The nanobody covered a mixed surface of helices and loops on a STAS/SEC14 domain-containing protein from Methylococcaceae, where exposed methionine and aromatic side chains lay among acidic ones. All structures and binding outcomes here were computed, not measured.

Target: MSAKIISTTDGIVTIKITGLFTYPDQLALQNATIDLIPQQGKISVLSIYEDFQGWSKDDRWEDVSFQEKSDPYIKKMAIVGEEKWRELALMSVGAGFRGFPVAYFQTAELDKAKAWLMSE

Starting nanobody: EVQLVESGGGLVQPGGSLRLSCTASGMISSSNRMGWYRQAPGNQRELAATIFSSGRAYYADSVKGRFTISRDKNTVYLQMNSLKPEDTAVYYCHLLDTGYYDQPALYWGQGTQVTVSS

In silico complex, binder last:
């Protein structure tokens, strides 16, 4: 499994994605996240790319149905990864049209990403 | 590769309207989205509107209710009504294709200037 929730503390759901991100991985993360929302109220998301190799080919990546269910409960999203993935990651996750801010940080900026998620 | 051809920019008075169009040519999968980013002088490029191949559309808060994005196959249109000086920017058509490659493929148009000035 290339994607796992590794922490759910302080209202931040921390996800680590290793290698190739697949659509089944996204479904598993979405299902796990929706189960947390009734317990925690609004959440923030921290996605950490580790040895990231991009997204698998799949015709389902443009399915936004889960996004419509979960977005009202998300405060902020931070993505941490290598610079070469910044533009594609931000566009793929829909930065600018989601109902919450999305920001991308370089791998060395993990502490900055956590501080940003805690800020107003 | 994919090529994007944009048109429709220009100079217009506040309160006026413009319609942008963009046609994508080349090999495009059924799993894609098209849309418009804009860049005002001194600012970073920002999303204005996007539309998925399914027809589902999304808008930046700053343009909701004034801009309408629509799509006919591989041609996308942006109807911009009630234009304000703040809408002055270069508007870039984009296409993100998630269906043909192991990675999403991103393409940009050359940009078209929109100027809202009295």
């Amino acid at each position: 499994m290339s994607a796992k929730i590794i922490s759910t503390t302080d209202g931040i759901v921390t996800i680590k994605i290793t290698g190739l991100f697949t659509y089944p991985d996204q479904l598993a993360l979405q299902n796990a996240t929706i189960d947390l929302i009734p317990q925690q109220g609004k959440i923030s998301v921290l996605s950490i790319y580790e040895d990231f190799q991009g997204w698998s080919k799949d015709d389902r990546w443009e399915d936004v149905s889960f996004q419509e269910k979960s977005d009202p409960y998300i405060k902020k999203m931070a993505i941490v990864g290598e610079e070469k993935w910044r533009e594609l990651a931000l566009m793929s996750v829909g930065a600018g049209f989601r109902g919450f801010p999305v920001a991308y940080f370089q791998t060395a900026e993990l502490d900055k990403a956590k501080a940003w998620l805690m800020s107003e | 590769e994919v090529q994007l051809v944009e048109s429709g920019g220009g100079l217009v008075q506040p309160g006026g309207s413009l319609r942008l169009s963009c046609t994508a040519s080349g090999m495009i999968s059924s799993s894609n989205r098209m849309g418009w980013y804009r860049q005002a002088p001194g600012n970073q490029r920002e999303l204005a509107a996007t539309i998925f191949s399914s027809g589902r559309a999304y808008y930046a808060d700053s343009v909701k209710g004034r801009f309408t994005i629509s799509r006919d196959k591989n041609t996308v249109y942006l109807q911009m009504n009630s234009l304000k000086p703040e809408d002055t920017a270069v508007y870039y058509c984009h296409l993100l294709d998630t269906g043909y490659y192991d990675q999403p493929a991103l393409y940009w148009g050359q940009g078209t200037q929109v100027t809202v000035s009295s």

Numbering runs sequentially along each chain and follows no antibody scheme. In the starting model, CDR1 lay by target D59 and E62, CDR2 met target V64, E68 and F97, and CDR3 stretched from target W55 to the helix bearing E87 and M91. Framework residues also touched target M91 and F97. Each design was made from the incumbent, the best so far, and compared with it.

## Design 1: positions 52 and 103

The replacements were F to L at position 52 and Q to L at position 103. In CDR2, F52 had rested against target E62, V64 and F97; in CDR3, Q103 had hydrogen-bonded to the backbone of target Q53 and W55 and touched G54 and W85. The variant was predicted to bind less strongly and was dropped. L52 retained only target V64, and L103 only G54. Leucine's side chain cannot hydrogen-bond, a plausible cost at 103, though neither replacement was isolated.

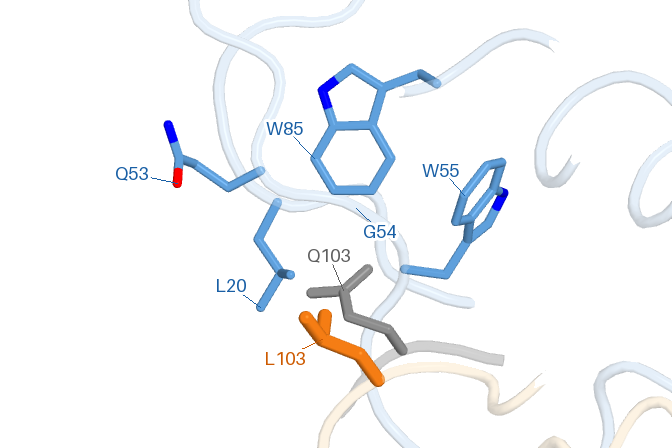
Q to L at position 103 beside target Q53, G54, W55 and W85, with the old side chain gray, the new one orange and target residues blue. Throughout, dashed lines are the polar contacts of just the one model drawn; the discussion ignores those that don't recur across predictions.

## Design 2: positions 31 and 102

This design paired S to G at position 31 with D to E at position 102. S31 had leaned on target D59, while D102 only grazed target W55, S56 and K57. Honestly, the prediction looked like a wash, and the incumbent stayed. Both new residues made only glancing contact, but binder S30 picked up a hydrogen bond to target D59, perhaps compensating.

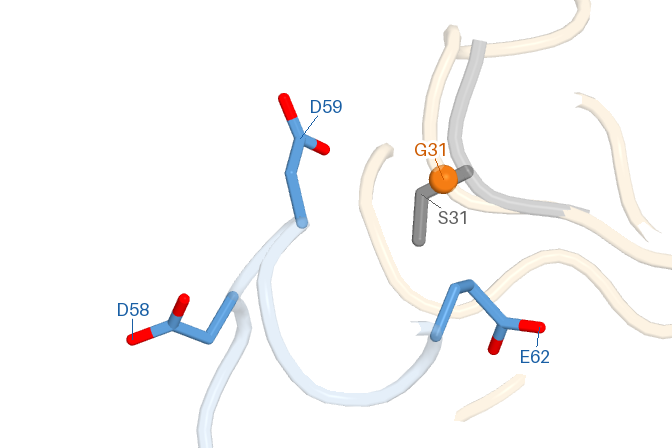
S to G at position 31, near target D58, D59 and E62.

## Design 3: positions 102 and 106

Two CDR3 residues changed, D to L at position 102 and L to V at position 106. D102 had been peripheral, whereas L106 lay against target E87 and M91. With both applied, predicted binding held steady, and neither was kept. L102 merely brushed target K57, and the shorter V106 gave up target E87 but held M91. Leucine's full reach at 106 seemed dispensable.

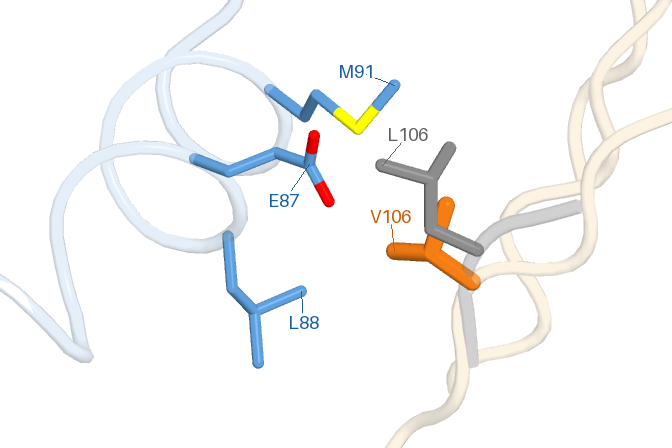
L to V at position 106, with target E87, L88 and M91.

## Design 4: positions 31 and 101

Next came S to E at position 31, which had touched target D59, and Y to L at position 101, which had skimmed target K57. Owing to the pair, the modelled complex weakened, so the incumbent stood. L101 remained marginal, and E31 hardly reached target D59 and E62. Another carboxylate beside those acids may have been repelled, but the lost tyrosine could also have mattered.

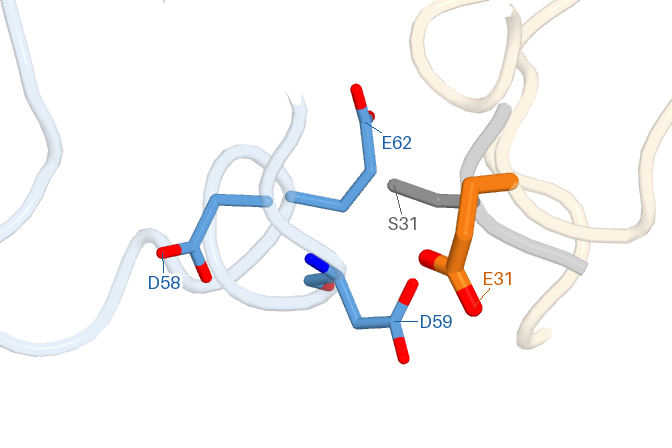
S to E at position 31, near target D58, D59 and E62.

## Design 5: position 58

The sole replacement was Y to N at position 58, where the CDR2 tyrosine had lain against target F97. Following it, the nanobody was expected to bind far less tightly, and it was discarded. No reliable binding mode emerged, so new contacts could not be read. A small amide presumably could not cover the target's phenyl ring as tyrosine had.

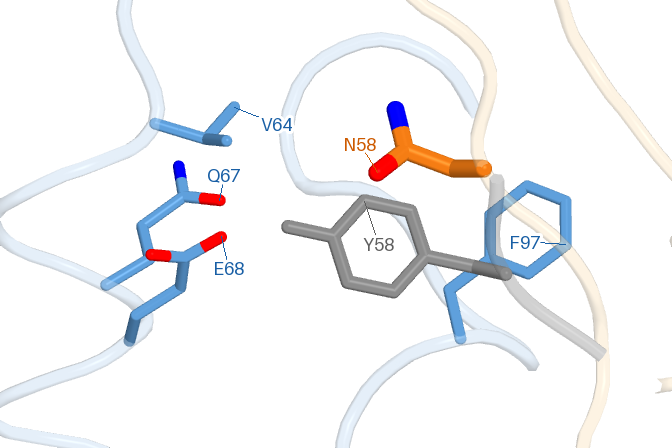
Y to N at position 58, with target V64, Q67, E68 and F97.

## Design 6: position 33

This design tried R to I at position 33 in CDR1. The arginine had formed a salt bridge with target E62 and hydrogen bonds to the backbone of target M91 and S92. For this replacement, predicted binding was much lower, and arginine stayed. The complex could not be modelled with confidence. Isoleucine lacks the reach, charge and side-chain donors for those interactions, which likely explained the loss.

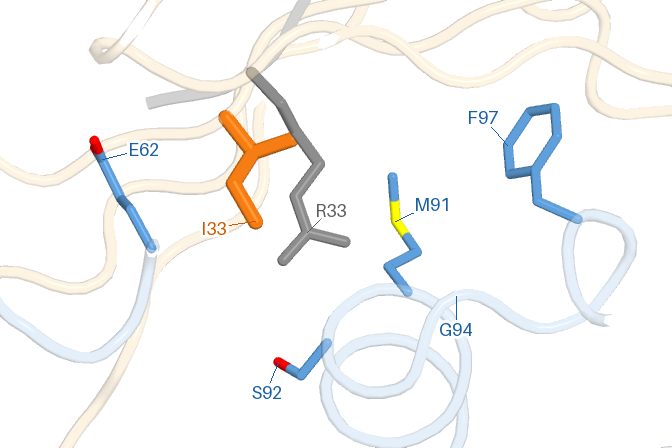
R to I at position 33, with target E62, M91, S92 and F97.

## Design 7: positions 32 and 98

The replacements were N to L at position 32 and T to W at position 98. N32 had grazed target E62; T98, in CDR3, had hydrogen-bonded to it and touched target W61. The variant was predicted to bind more strongly and became the incumbent. L32 stayed marginal, but W98 spread across target W55, W61, E62 and S92 while keeping the hydrogen bond. Binder S53 also gained hydrogen bonds to target E62, and W108 one to target E87. The indole, broad yet able to donate, seemed the likelier contributor, though it was not introduced alone.

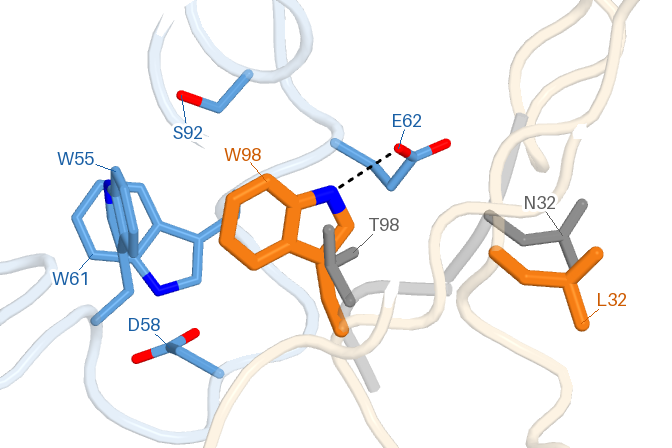
T to W at position 98 and N to L at position 32, with target W55, W61, E62 and S92.

## Design 8: position 52

Here the change was F to S at position 52, removing the ring that met target E62, V64 and F97. Frankly, the computed result looked like a draw, and the incumbent remained. S52 scarcely reached target E62, and the salt bridge from binder R33 and hydrogen bonds from Y58 and W98 disappeared. The contacts did not explain this tolerance, but the ring was apparently optional.

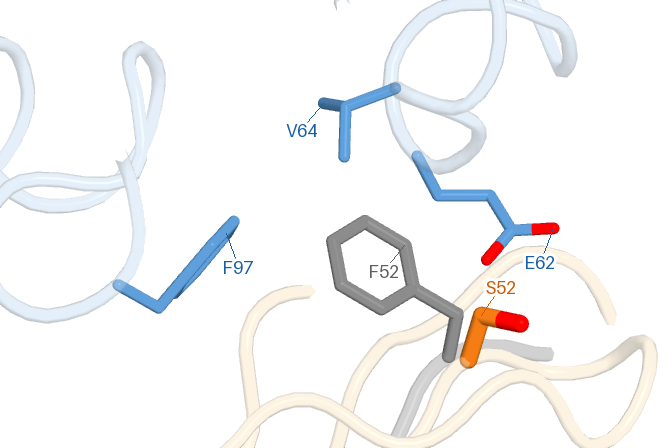
F to S at position 52, with target E62, V64 and F97.

## Design 9: position 96

The replacement was L to F at position 96, a CDR3 residue resting on target M91. When it was applied, predicted binding was essentially unchanged, so it was set aside. F96 extended to target S92, while binder H94 lost target M91 and binder R33 lost its salt bridge but met target F97. The gains and losses may have cancelled.

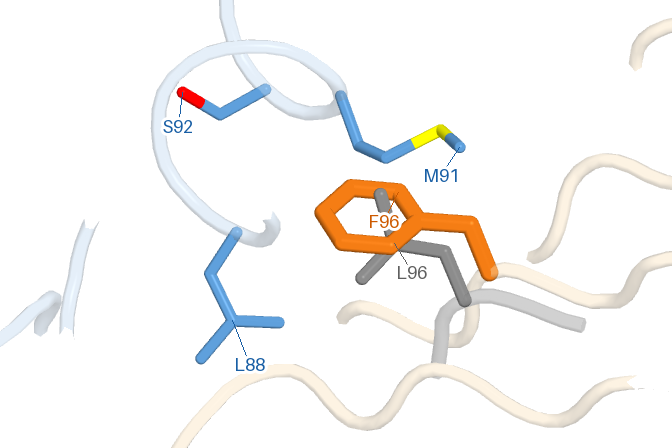
L to F at position 96, with target L88, M91 and S92.

## Design 10: positions 33 and 98

This design combined R to Y at position 33 with W to F at position 98. R33 had bonded to target E62 and the M91 backbone; W98 had covered target W55, W61, E62 and S92. Owing to these replacements, the predicted complex weakened sharply, and both were dropped. Y33 kept the backbone bond without the salt bridge, and F98 held only the target's two tryptophans. Losing a positive charge and an indole donor together near target E62 may have been costly, although the blame could not be divided.

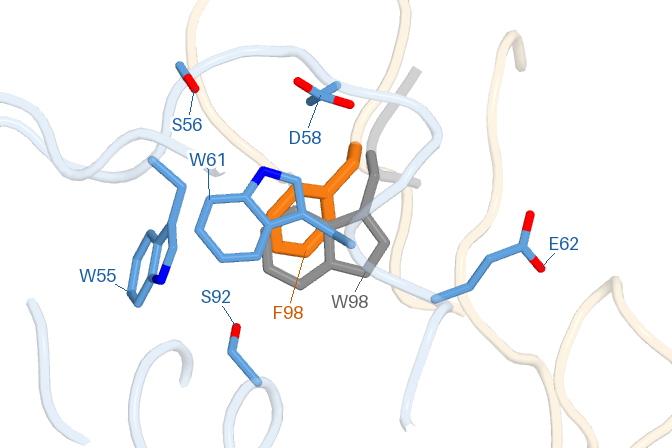
W to F at position 98, with target W55, W61, E62 and S92.

## Design 11: positions 32 and 53

The replacements were L to K at position 32, which had just brushed target E62, and S to P at position 53, which had hydrogen-bonded to it through backbone and side chain. Following them, the nanobody was expected to bind about as tightly as the incumbent, which stayed. K32 found no lasting partner, and P53, having no donor, simply rested against target E62. Binder R33 added packing there too, perhaps offsetting the lost bonds.

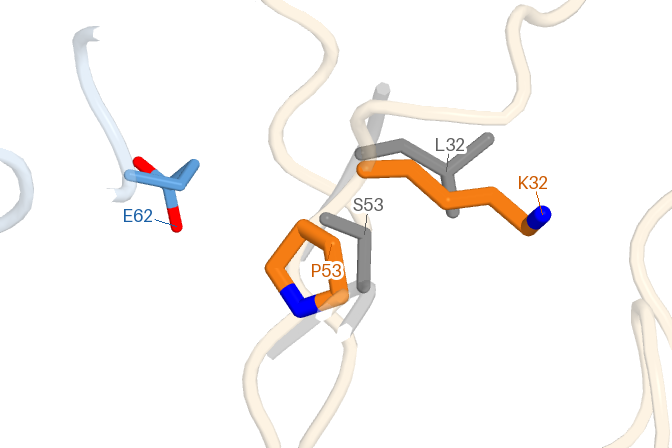
S to P at position 53 and L to K at position 32, with target E62.

## Design 12: positions 52 and 96

Two earlier replacements met here, F to L at position 52 and L to F at position 96. F52 had touched target E62, V64 and F97, and L96 target M91. For the pair, predicted binding was higher, making this the incumbent. L52 held only target V64, whereas F96 spanned target L88, M91 and S92, and binder R33 settled against target F97. Since F96 alone had been neutral, the smaller residue at 52 may have let the ring seat better, but L52 was never tested alone.

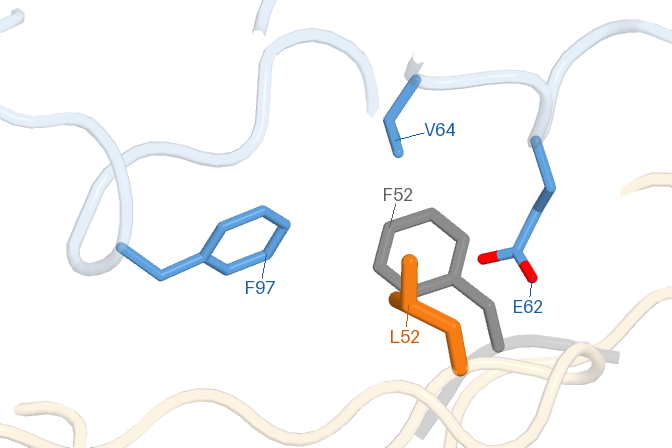
F to L at position 52, with target E62, V64 and F97.

## Design 13: positions 31 and 96

Next were S to T at position 31, by now only grazing target D59 and E62, and F to V at position 96, which lay across target L88, M91 and S92. The variant was predicted to bind far less strongly and was discarded. T31 touched target D59, and V96 retained only target M91; small gains elsewhere did not compensate. Valine may have underfilled a site that leucine and phenylalanine both served, though threonine's share was unknown.

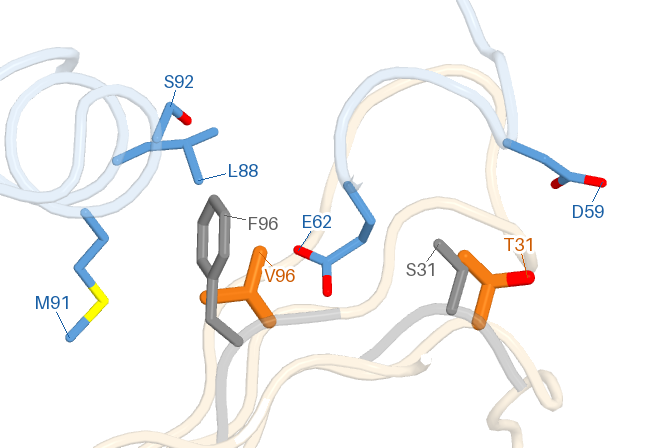
F to V at position 96 and S to T at position 31, with target D59, E62, L88, M91 and S92.

## Design 14: position 106

The only change was L to S at position 106, where leucine had lain against target E87 and M91. Honestly, this looked like an improvement in the prediction, and it became the incumbent. S106 hydrogen-bonded to target E87 and binder H94 regained target M91, although binder R33 lost its salt bridge. A hydroxyl likely suited the neighbouring carboxylate better than leucine or valine, neither of which could offer it a side-chain bond.

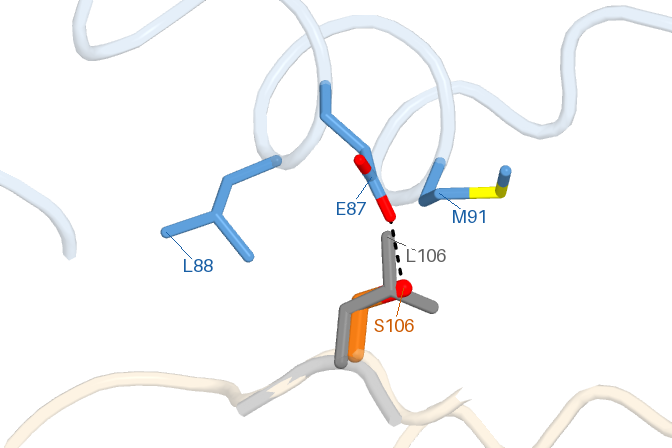
L to S at position 106, with target E87, L88 and M91.

## Design 15: positions 30 and 34

This design introduced S to K at position 30 and M to R at position 34, CDR1 sites with no persistent target contact. With both applied, modelled binding stayed about level, and neither was kept. The new side chains also failed to engage. Binder R33 recovered its salt bridge while other contacts slipped, and the added charge brought no evident benefit.

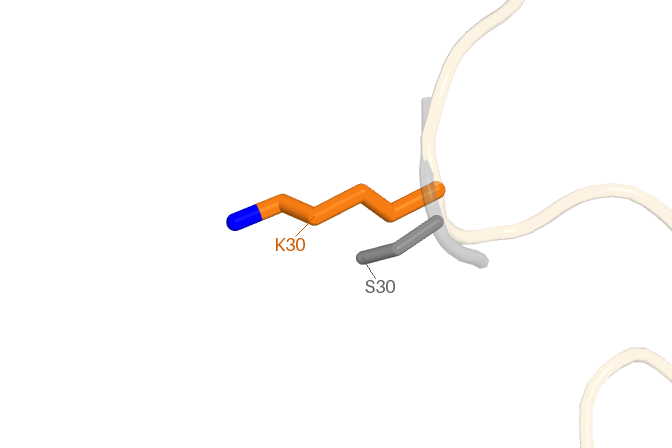
S to K at position 30, with no target residue close enough to draw.

## Design 16: positions 30 and 105

S to K at position 30, away from the target, was paired with A to V at position 105, which skimmed target L88. With this pair, the predicted complex held much as before, as did the incumbent. K30 stayed free and V105 still only skimmed target L88, so the extra methyl groups apparently found little to cover.

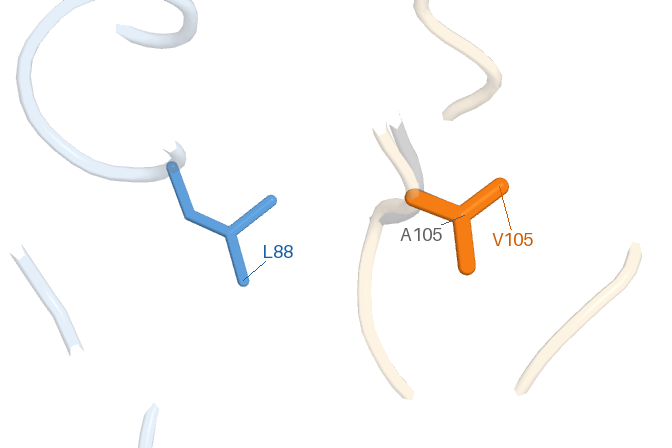
A to V at position 105, near target L88.

## Design 17: positions 58 and 99

The replacements were Y to R at position 58 and G to W at position 99. Y58 had hydrogen-bonded to target E68 and covered F97; the G99 backbone had bonded to target K57. Following both, the nanobody was expected to bind less tightly, and the incumbent stood. Yet R58 made a salt bridge to target E68 and kept F97, while W99 lay along target W55 through D58 and against W61. Binder S53 lost its bonds to target E62, but design 11 had tolerated that. The contacts left the decline unexplained; replacing glycine may have strained CDR3.

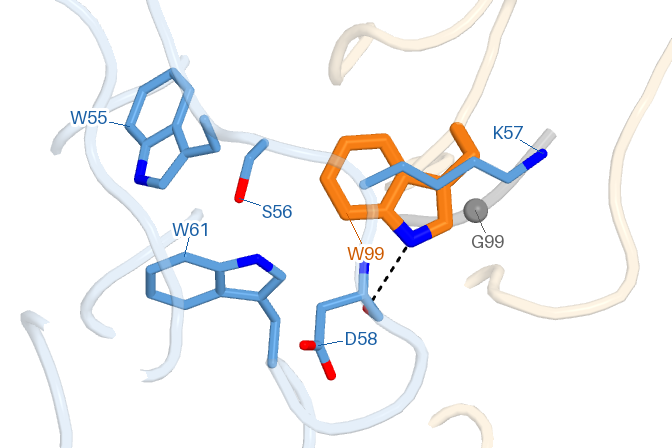
G to W at position 99, with target W55, S56, K57, D58 and W61.

## Design 18: position 30

S to K at position 30, where serine had no stable partner, was tried alone. For this replacement, predicted binding was steady, and serine stayed. The lysine again made no sustained contact, suggesting that it lay too far from the target's acids to help.

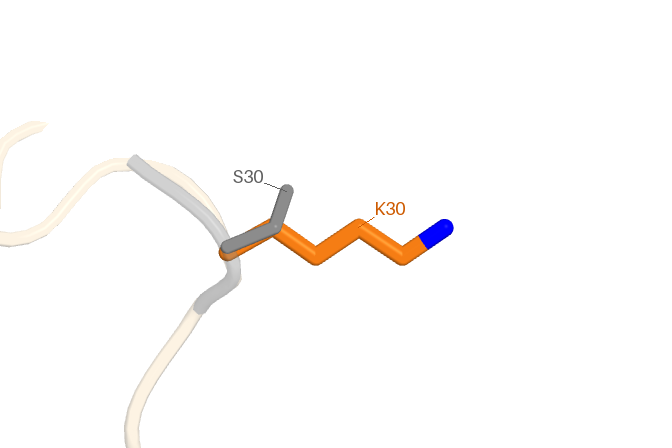
S to K at position 30, with no target residue near enough to show.

## Design 19: positions 33 and 102

The replacements were R to K at position 33 and D to T at position 102. R33 had bonded to the target M91 backbone and lain against F97; D102 had grazed target W55 and K57. The variant was predicted to bind less strongly and was dropped. K33 kept the backbone bond but lost target F97, and T102 remained peripheral. Earlier changes at 102 had seemed harmless, so the loss of arginine's flat guanidinium was the likelier cause, though not an isolated one.

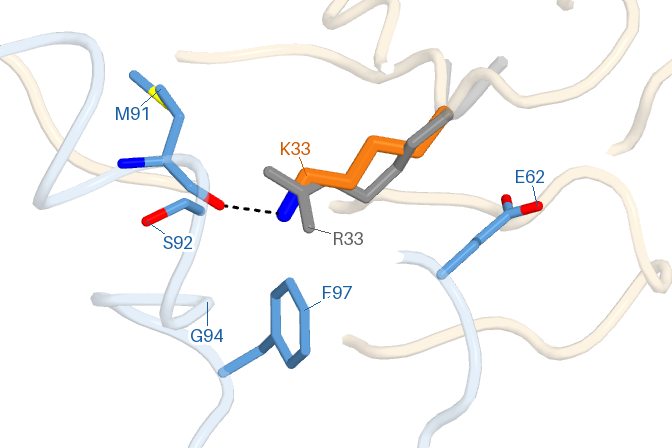
R to K at position 33, with target E62, M91, S92 and F97.

## What the predictions favored

Design 14 was the best overall, with a confidently modelled interface and predicted binding far stronger than the start. It carried L32, L52, F96, W98 and S106.

Final nanobody: EVQLVESGGGLVQPGGSLRLSCTASGMISSSLRMGWYRQAPGNQRELAATILSSGRAYYADSVKGRFTISRDKNTVYLQMNSLKPEDTAVYYCHLFDWGYYDQPASYWGQGTQVTVSS

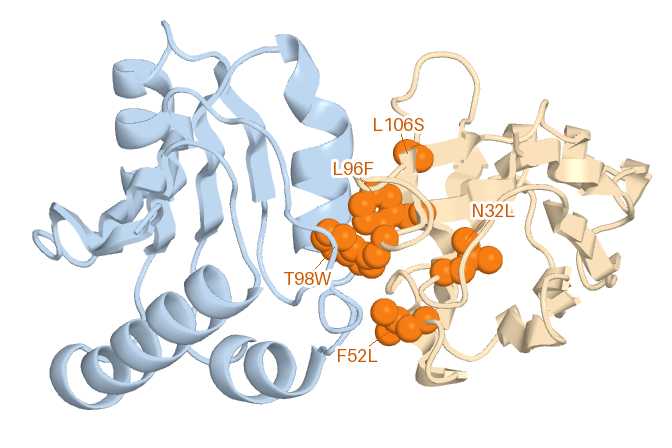
The whole final complex, with the target pale blue, the binder pale orange and side chains that differ from the start as orange spheres.

The predictions favored a binder that enclosed target M91 and F97 and supplied donors to the surrounding acids. Binder Y37, H94, F96 and W108 gathered around M91, and L47, T50, Y58 and R33 around F97. Arginine was preferred at 33, apparently for its shape and backbone bonding as well as its charge, since the salt bridge came and went. Tyrosine was preferred at 58, tryptophan at 98 against target W55 and W61, and a small hydroxyl at 106 beside target E87. Phenylalanine at 96 helped in company with leucine at 52.

The models argued against isoleucine at 33 and asparagine at 58. Paired replacements also cautioned, less decisively, against tyrosine or lysine at 33, arginine at 58, valine at 96, phenylalanine at 98, bulk at 99, an acid at 31 and losing the backbone-binding glutamine at 103. Changes at the fringe positions 30, 34, 102 and 105 brought no predicted gain, and extra contacts did not by themselves mean tighter predicted binding.